# A minibinder against a lipocalin-like protein

The target, a lipocalin-like protein from Winogradskyella wandonensis: MKFRFLVFLLLSQFSFSQNQLNKTLVGDWQYVGTYDLSNNKIDDKLYNNRKITSRIISYKSDSTYISETKYVRKKSKKYYGRWEFSKDSLKLLQATNLKKSKYRNYPFKKMVIKGEKFTRFFEYHIITLTKYRLVLFDDFHKHKLVYNKVN

The starting binder, 82 residues long: GKYVPHSMKITVSAKNAKKFAKLLEKLFKKLGIKKDDVKLEFKKNDDGDVDVTITYIYDEDKEDLEDIDFFIRAIIDDVEDS

Modelled complex:
């Protein structure tokens, strides 16, 4: 009896924490910079180059996201996808929609979600998630990605 | 076309390094990136894995660097999942 009650309480606290994380993440986030593990700013041409004027990720409450990159002299580029937290809430998982990708038929594993093709979930470790700041560690690049909440 | 270099370093397991290199060369071929414009350097690291430095020249007017990077990531995730 008491052990089952304790387990229910722990699970209940975990569920409230996941709900609060969801509410904190939902919204628009402006890319600020890429940093190494010693917090030195990196000239990351993937996310910060002279052609890019802004980079915003919008996480939606329906577990979708839109990433938009705006450029000095060309049309903005958008990526669409889905997100979720890992079961332990330590990672942010992102899968990109392949519907408009010229590589949608490339031979790598894909997921199908609601009839649409996506990449597998890429994992980003959550270093910081507050109502003002998002810091993700990208193990693939070994870099920290820093975002500020857009108001 | 404006051709620019890009270099990145990733880690792959030793058992999958050859498979990764083969798939990566197929990706660059599909992108129209010439074999002479790609350099792969393999070095065994302290953990017994392989660090791969990938250097390539791409046409930034035709290709988006983020797309290329994205598919390299998809290939390594696929290879390491097997």
């Amino acid at each position: 009896m008491k052990f089952r009650f304790l387990v229910f309480l722990l699970l209940s606290q975990f569920s409230f924490s996941q709900n609060q994380l969801n509410k904190t993440l939902v919204g628009d986030w402006q890319y600020v910079g890429t940093y190494d593990l010693s917090n030195n700013k990196i000239d990351d041409k993937l996310y910060n180059n002279r052609k890019i004027t802004s980079r915003i990720i919008s996480y939606k409450s329906d577990s979708t996201y839109i990433s938009e990159t705006k450029y000095v002299r060309k049309k903005s580029k958008k990526y669409y996808g889905r997100w979720e937290f890992s079961k332990d809430s330590l990672k942010l998982l992102q899968a990109t929609n392949l519907k408009k990708s010229k590589y949608r038929n490339y031979p790598f594993k894909k997921m199908v979600i609601k009839g649409e093709k996506f990449t597998r979930f890429f994992e980003y470790h959550i270093i910081t998630l507050t109502k003002y700041r998002l810091v993700l560690f990208d193990d693939f690049h070994k870099h920290k990605l820093v975002y500020n909440k857009v108001n | 076309g404006k051709y620019v270099p890009h270099s990145m370093k990733i880690t792959v397991s030793a058992k999958n390094a050859k498979k990764f290199a083969k798939l990566l060369e197929k990706l660059f071929k599909k992108l129209g990136i010439k074999k002479d414009d790609v350099k792969l350097e393999f070095k065994k690291n302290d953990d017994g894995d392989v660090d791969v430095t990938i250097t390539y020249i791409y046409d930034e007017d035709k290709e988006d660097l983020e797309d290329i990077d994205f598919f390299i990531r998809a290939i390594i995730d696929d290879v390491e999942d097997s």

The site combines aromatic target residues (Y79, Y103, Y106, F108, F122, F140) with basic ones (R55, K77, K102, K109, R120). The binder meets it mainly through helix 2, flanked by helix 1, strand 1 and a loop. All structures and effects here come from computation, not experiment.

Each candidate is compared with its parent, the best design so far. Mutations always refer to the binder.

## Helix 2 and its surroundings

What happens with E66→W and D67→F, side by side in helix 2?

Computed binding goes down sharply. In the parent, these acids form salt bridges with target R55 and K77, respectively, and D67 hydrogen-bonds to target Y79. Aromatic rings add bulk and cannot pair with those charges, a plausible cause, although the candidate cannot be placed reliably enough to show new contacts.

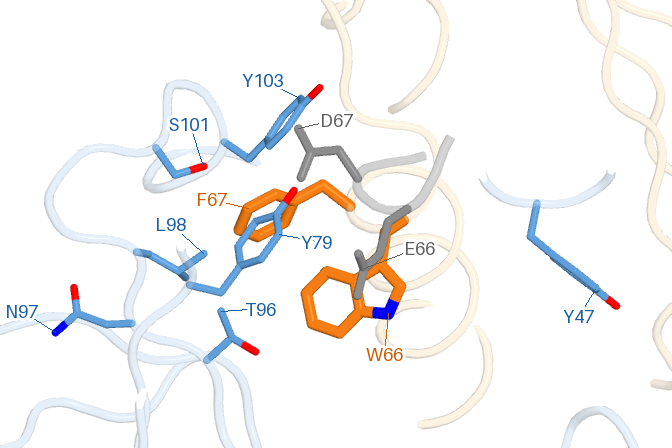
D67→F and E66→W near target Y47, Y79 and Y103, with old side chains in gray, new ones in orange and target residues in blue. Only one of the repeated predictions is pictured each time, with dashes for its possible hydrogen bonds; a bond that most other predictions lack is treated as absent in the text.

How does L27→F in helix 1 fare alongside K62→R in the loop?

The candidate is predicted to bind more weakly. F27 reaches target Y103 as well as Y106, but the backbone hydrogen bond to Y106 disappears. R62 gains a backbone hydrogen bond with target R50 while lying near the like-charged K102. Binder E63 also loses its bonds to K102 and Y103, which may outweigh the gains.

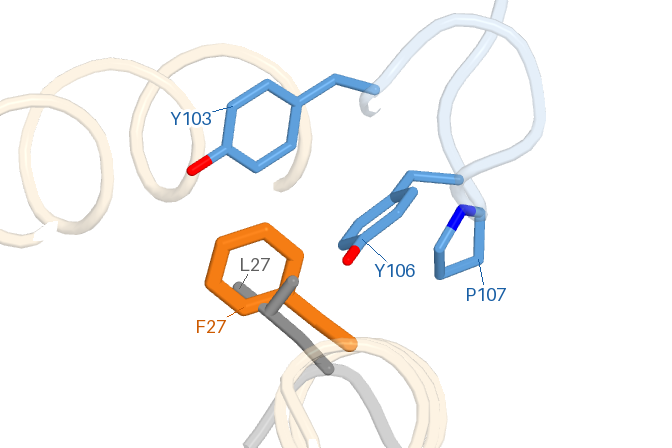
L27→F beside target Y103, Y106 and P107.

What do two tyrosines in helix 2, L65→Y and R73→Y, do?

Predicted binding becomes much weaker. The parent's L65 rests against target L46, while R73 lies along target F122, Y124 and F140, hydrogen-bonds to Y124 and the E123 backbone, and pairs with D138. Tyrosine probably cannot replace that mix of reach and charge, but the modelled complex is too uncertain to confirm this.

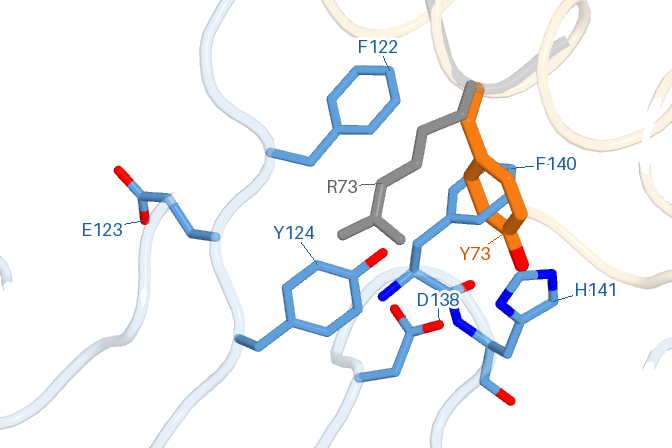
R73→Y overlaid on the parent's complex, near target F122, Y124, D138 and F140.

And the charged substitutions E66→R and D69→E in helix 2?

Computed binding falls steeply, and no dependable arrangement emerges. Arginine would put a positive charge where E66 paired with target R55. Glutamate lengthens D69, which touched target L46 and hydrogen-bonded to H141. Repulsion is the likelier problem, though neither mutation is tested alone.

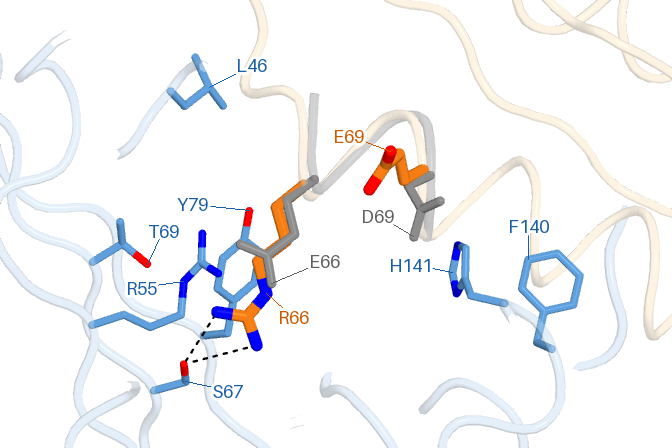
E66→R and D69→E near target L46, R55, Y79 and H141.

What follows from D64→F in the loop with R73→V in helix 2?

This candidate is expected to bind far more weakly. Phenylalanine cannot make D64's hydrogen bond to target Y71, and valine is too short and nonpolar for R73's bonds around target D138. Those losses are inferred from chemistry, since the binder's position is unresolved.

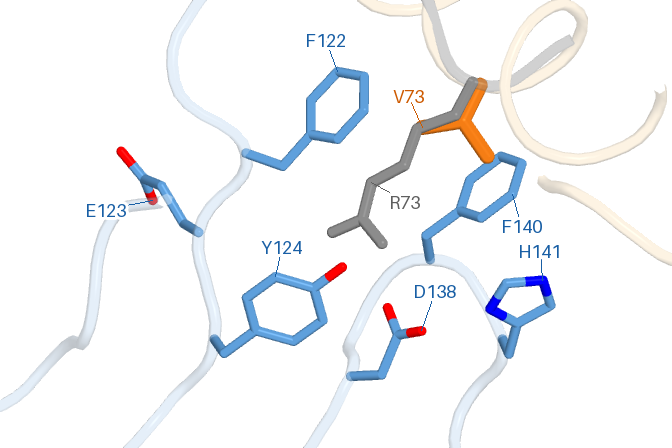
R73→V overlaid on the parent's complex, near target E123, Y124 and D138.

## Helix 1, strand 1 and the loop

How does the binder respond to K9→M in strand 1 and L27→V in helix 1?

Computed binding goes down. K9 only grazed target F140, and methionine finds no lasting partner. V27 touches target Y106 and P107 but lacks the backbone hydrogen bond to Y106. Helix 2 also trades contacts, losing some with target L46, Y79 and F122, so the cost may be spread across the interface.

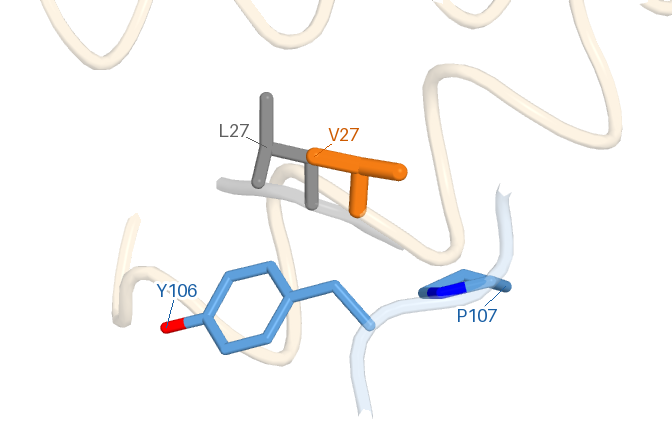
L27→V beside target Y106 and P107.

What about K26→L in helix 1 with D64→S in the loop?

The prediction is weaker binding. L26 reaches target P107, where lysine had no stable contact. Serine, however, gives up D64's hydrogen bond to target Y71 and only brushes N48. Removing an acid from this basic neighbourhood may cost more than the leucine adds.

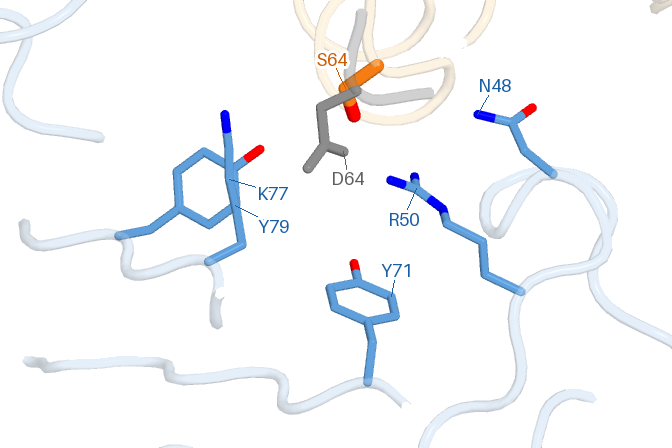
D64→S near target N48, R50, Y71 and K77.

## Along helix 2 and its flanks

Where do L65→I and I76→Y, both in helix 2, lead?

The candidate is predicted to bind more tightly and becomes the parent. Both positions keep their target partners, L46 for residue 65 and F140 for residue 76, where a ring may suit the aromatic surface. Elsewhere, binder D64 gains a salt bridge with target R50, and binder K26 and L27 reach P107, while contacts with K102 and Y103 are lost. Neither mutation can be credited separately.

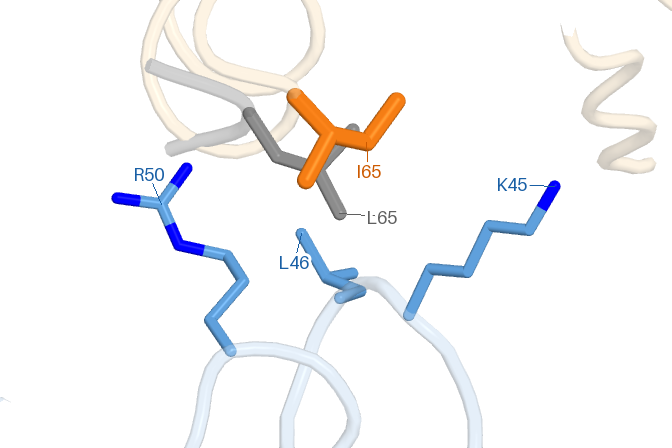
L65→I beside target K45, L46 and R50.

What is the effect of L27→I in helix 1 with I75→G in helix 2?

Computed binding drops. L27 lay against target Y106 and P107, and I75 against P107; neither replacement keeps a consistent contact, although binder L23 moves up to P107. Glycine removes a side chain and tends to destabilize helices, which could loosen this whole patch.

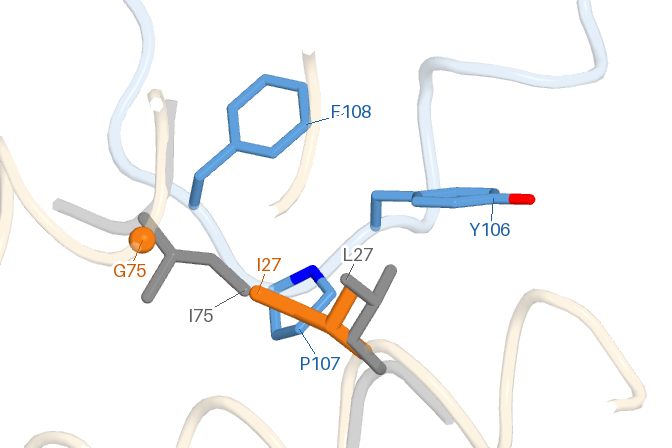
L27→I and I75→G near target Y106, P107 and F108.

How do the smaller side chains of I65→V and F70→I perform in helix 2?

Computed binding goes up, and both mutations are carried forward. Residue 65 shifts from target L46 to N48. F70 touched target T96, T119 and F122, whereas isoleucine sits against Y79 and F122. Binder L27 regains its backbone hydrogen bond to Y106, although helix 1 loses some packing. Compact side chains may let helix 2 settle better, but the contacts give no clear explanation.

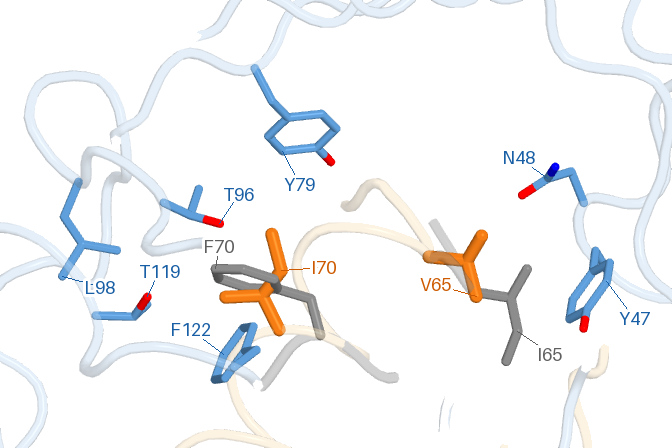
F70→I and I65→V near target N48, Y79, T96 and F122.

What comes of I10→S in strand 1 and E66→F in helix 2?

Binding is predicted to weaken. S10 stays against target F140 and adds a hydrogen bond to its backbone. F66 touches target Y47, R55 and Y79 but forfeits the salt bridge with R55. Every candidate replacing E66 has done worse, suggesting that its charge matters more than extra packing, though each carried a second mutation.

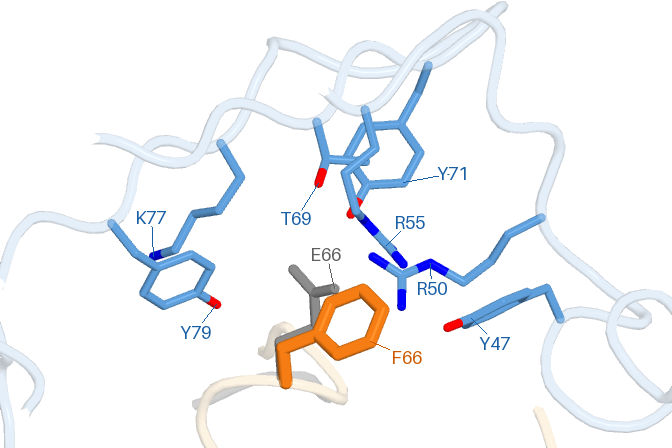
E66→F among target Y47, R55 and Y79.

And F71→L with D77→Q, farther along helix 2?

Tighter binding is predicted, making this the new parent. L71 keeps the ring's target partners, Y103 and F108. D77 had only a marginal hold in the parent, whereas the longer, neutral glutamine lies against target R120 and F122 and hydrogen-bonds through the backbone at R120 and F121. Binder Y58 also gains a hydrogen bond to target N49. The glutamine is a plausible contributor, but it is not tested alone.

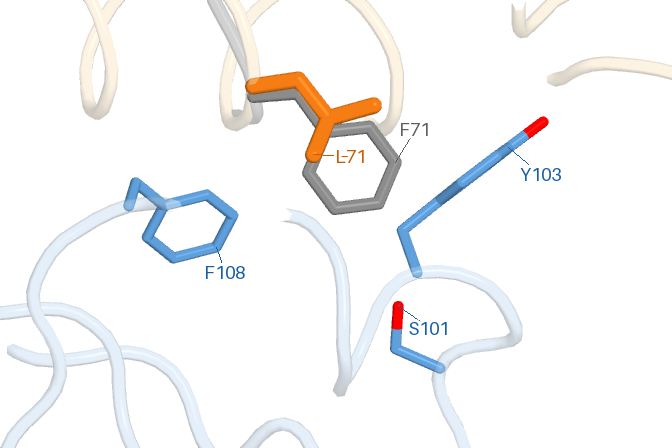
F71→L near target S101, Y103 and F108.

What happens when D64→S in the loop is paired with R73→M in helix 2?

Computed binding goes down. S64 hydrogen-bonds to target Y79 but loses the salt bridge D64 now makes with target K74. Methionine keeps R73's packing against target F122 and F140 and adds H141, yet loses the bonds to E123, Y124 and D138. Nonpolar reach seems to supply only part of what arginine offers.

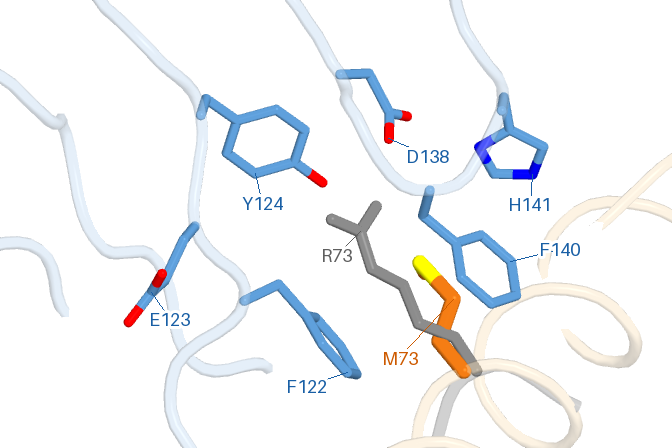
R73→M among target F122, Y124, D138, F140 and H141.

## The far end of helix 2, with helix 1

How does L27→I in helix 1 fare with D81→Q near the binder's C terminus?

Predicted binding is essentially unchanged, and the parent stays. I27 keeps target Y106 and adds P107, while Q81 retains only a faint contact with target R120 in place of a salt bridge. The effects may be small or may cancel. That I27 is tolerated here points to the glycine as the earlier problem when it came with I75→G, although the parents differ.

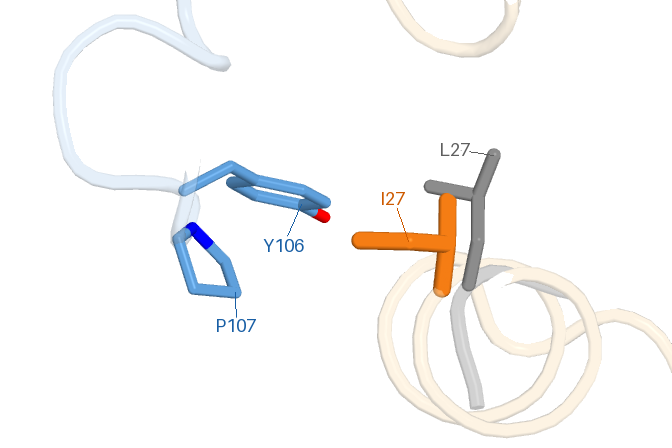
L27→I beside target Y106 and P107.

What do D67→I and Q77→Y do in helix 2?

The candidate is predicted to bind much more weakly. I67 touches target Y79 and Y103 but loses the salt bridge to target K77 and the hydrogen bonding to Y79. Binder Y77 keeps most of glutamine's contacts but not the bond to the target F121 backbone. Both mutations trade polar bonds for packing, apparently a poor exchange here.

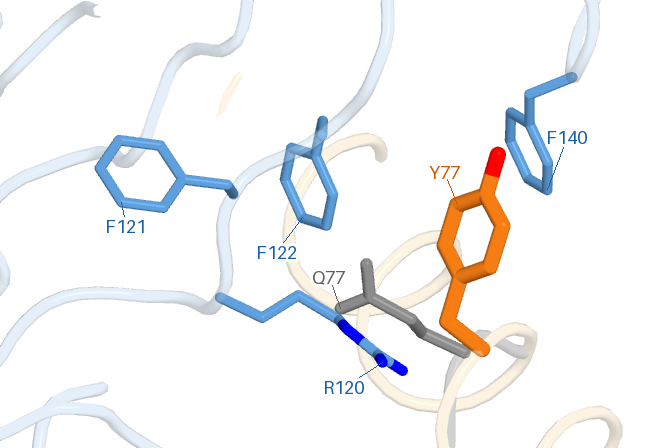
Q77→Y near target R120, F121, F122 and F140.

What results from K26→M in helix 1 with D78→L in helix 2?

Computed binding falls a long way. Residue 26 has no settled target contact before or after. D78 lay against target F108 and K109, hydrogen-bonded to the K109 backbone and paired with R120. Leucine keeps none of this and the binder shifts, suggesting that the aspartate anchors this end of the helix.

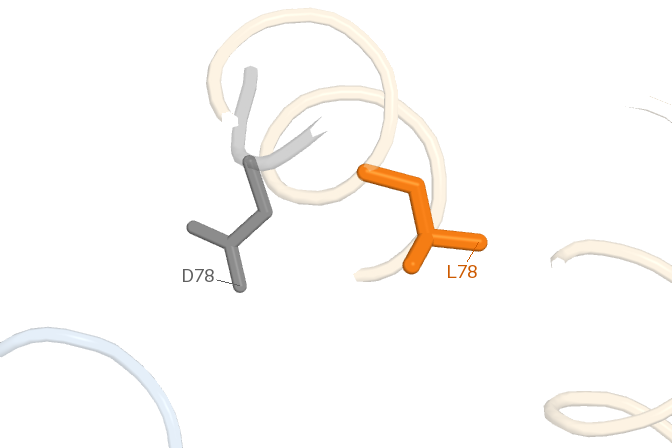
D78→L, with the parent overlaid on the candidate's position and no target residue near enough to draw.

## The interface as a whole

Which design comes out best?

The candidate that added F71→L and D77→Q does. It differs from the start by L65→V, F70→I, F71→L, I76→Y and D77→Q, and is predicted to bind far more tightly, with a confidently modelled interface.

Its sequence: GKYVPHSMKITVSAKNAKKFAKLLEKLFKKLGIKKDDVKLEFKKNDDGDVDVTITYIYDEDKEDVEDIDILIRAIYQDVEDS

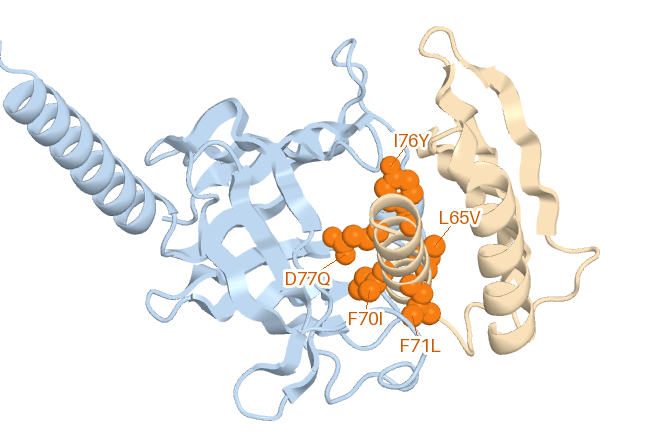
The final complex, with the target in pale blue, the binder in pale orange and side chains that differ from the start as orange spheres.

What does this target want from a binder?

The predictions favor a helix whose charges complement the site: binder E66 for target R55, D67 for target K77 and Y79, D78 for K109 and R120, and an acid at loop position 64. Binder R73 supplies the opposite charge for target D138 while lying along F122 and F140. Glutamine suits position 77, where it reaches the target backbone.

Between these anchors, the predictions favor modest aliphatic side chains: V65 by target L46, I70 by Y79 and F122, and L71 by Y103 and F108. Binder Y76 fits against F140, and leucine or isoleucine at 27 against Y106. The changes to avoid are hydrophobic replacements of the charged anchors, a positive charge at 66, serine at 64 and glycine at 75. Since all mutations came in pairs, these preferences for individual positions remain inferences.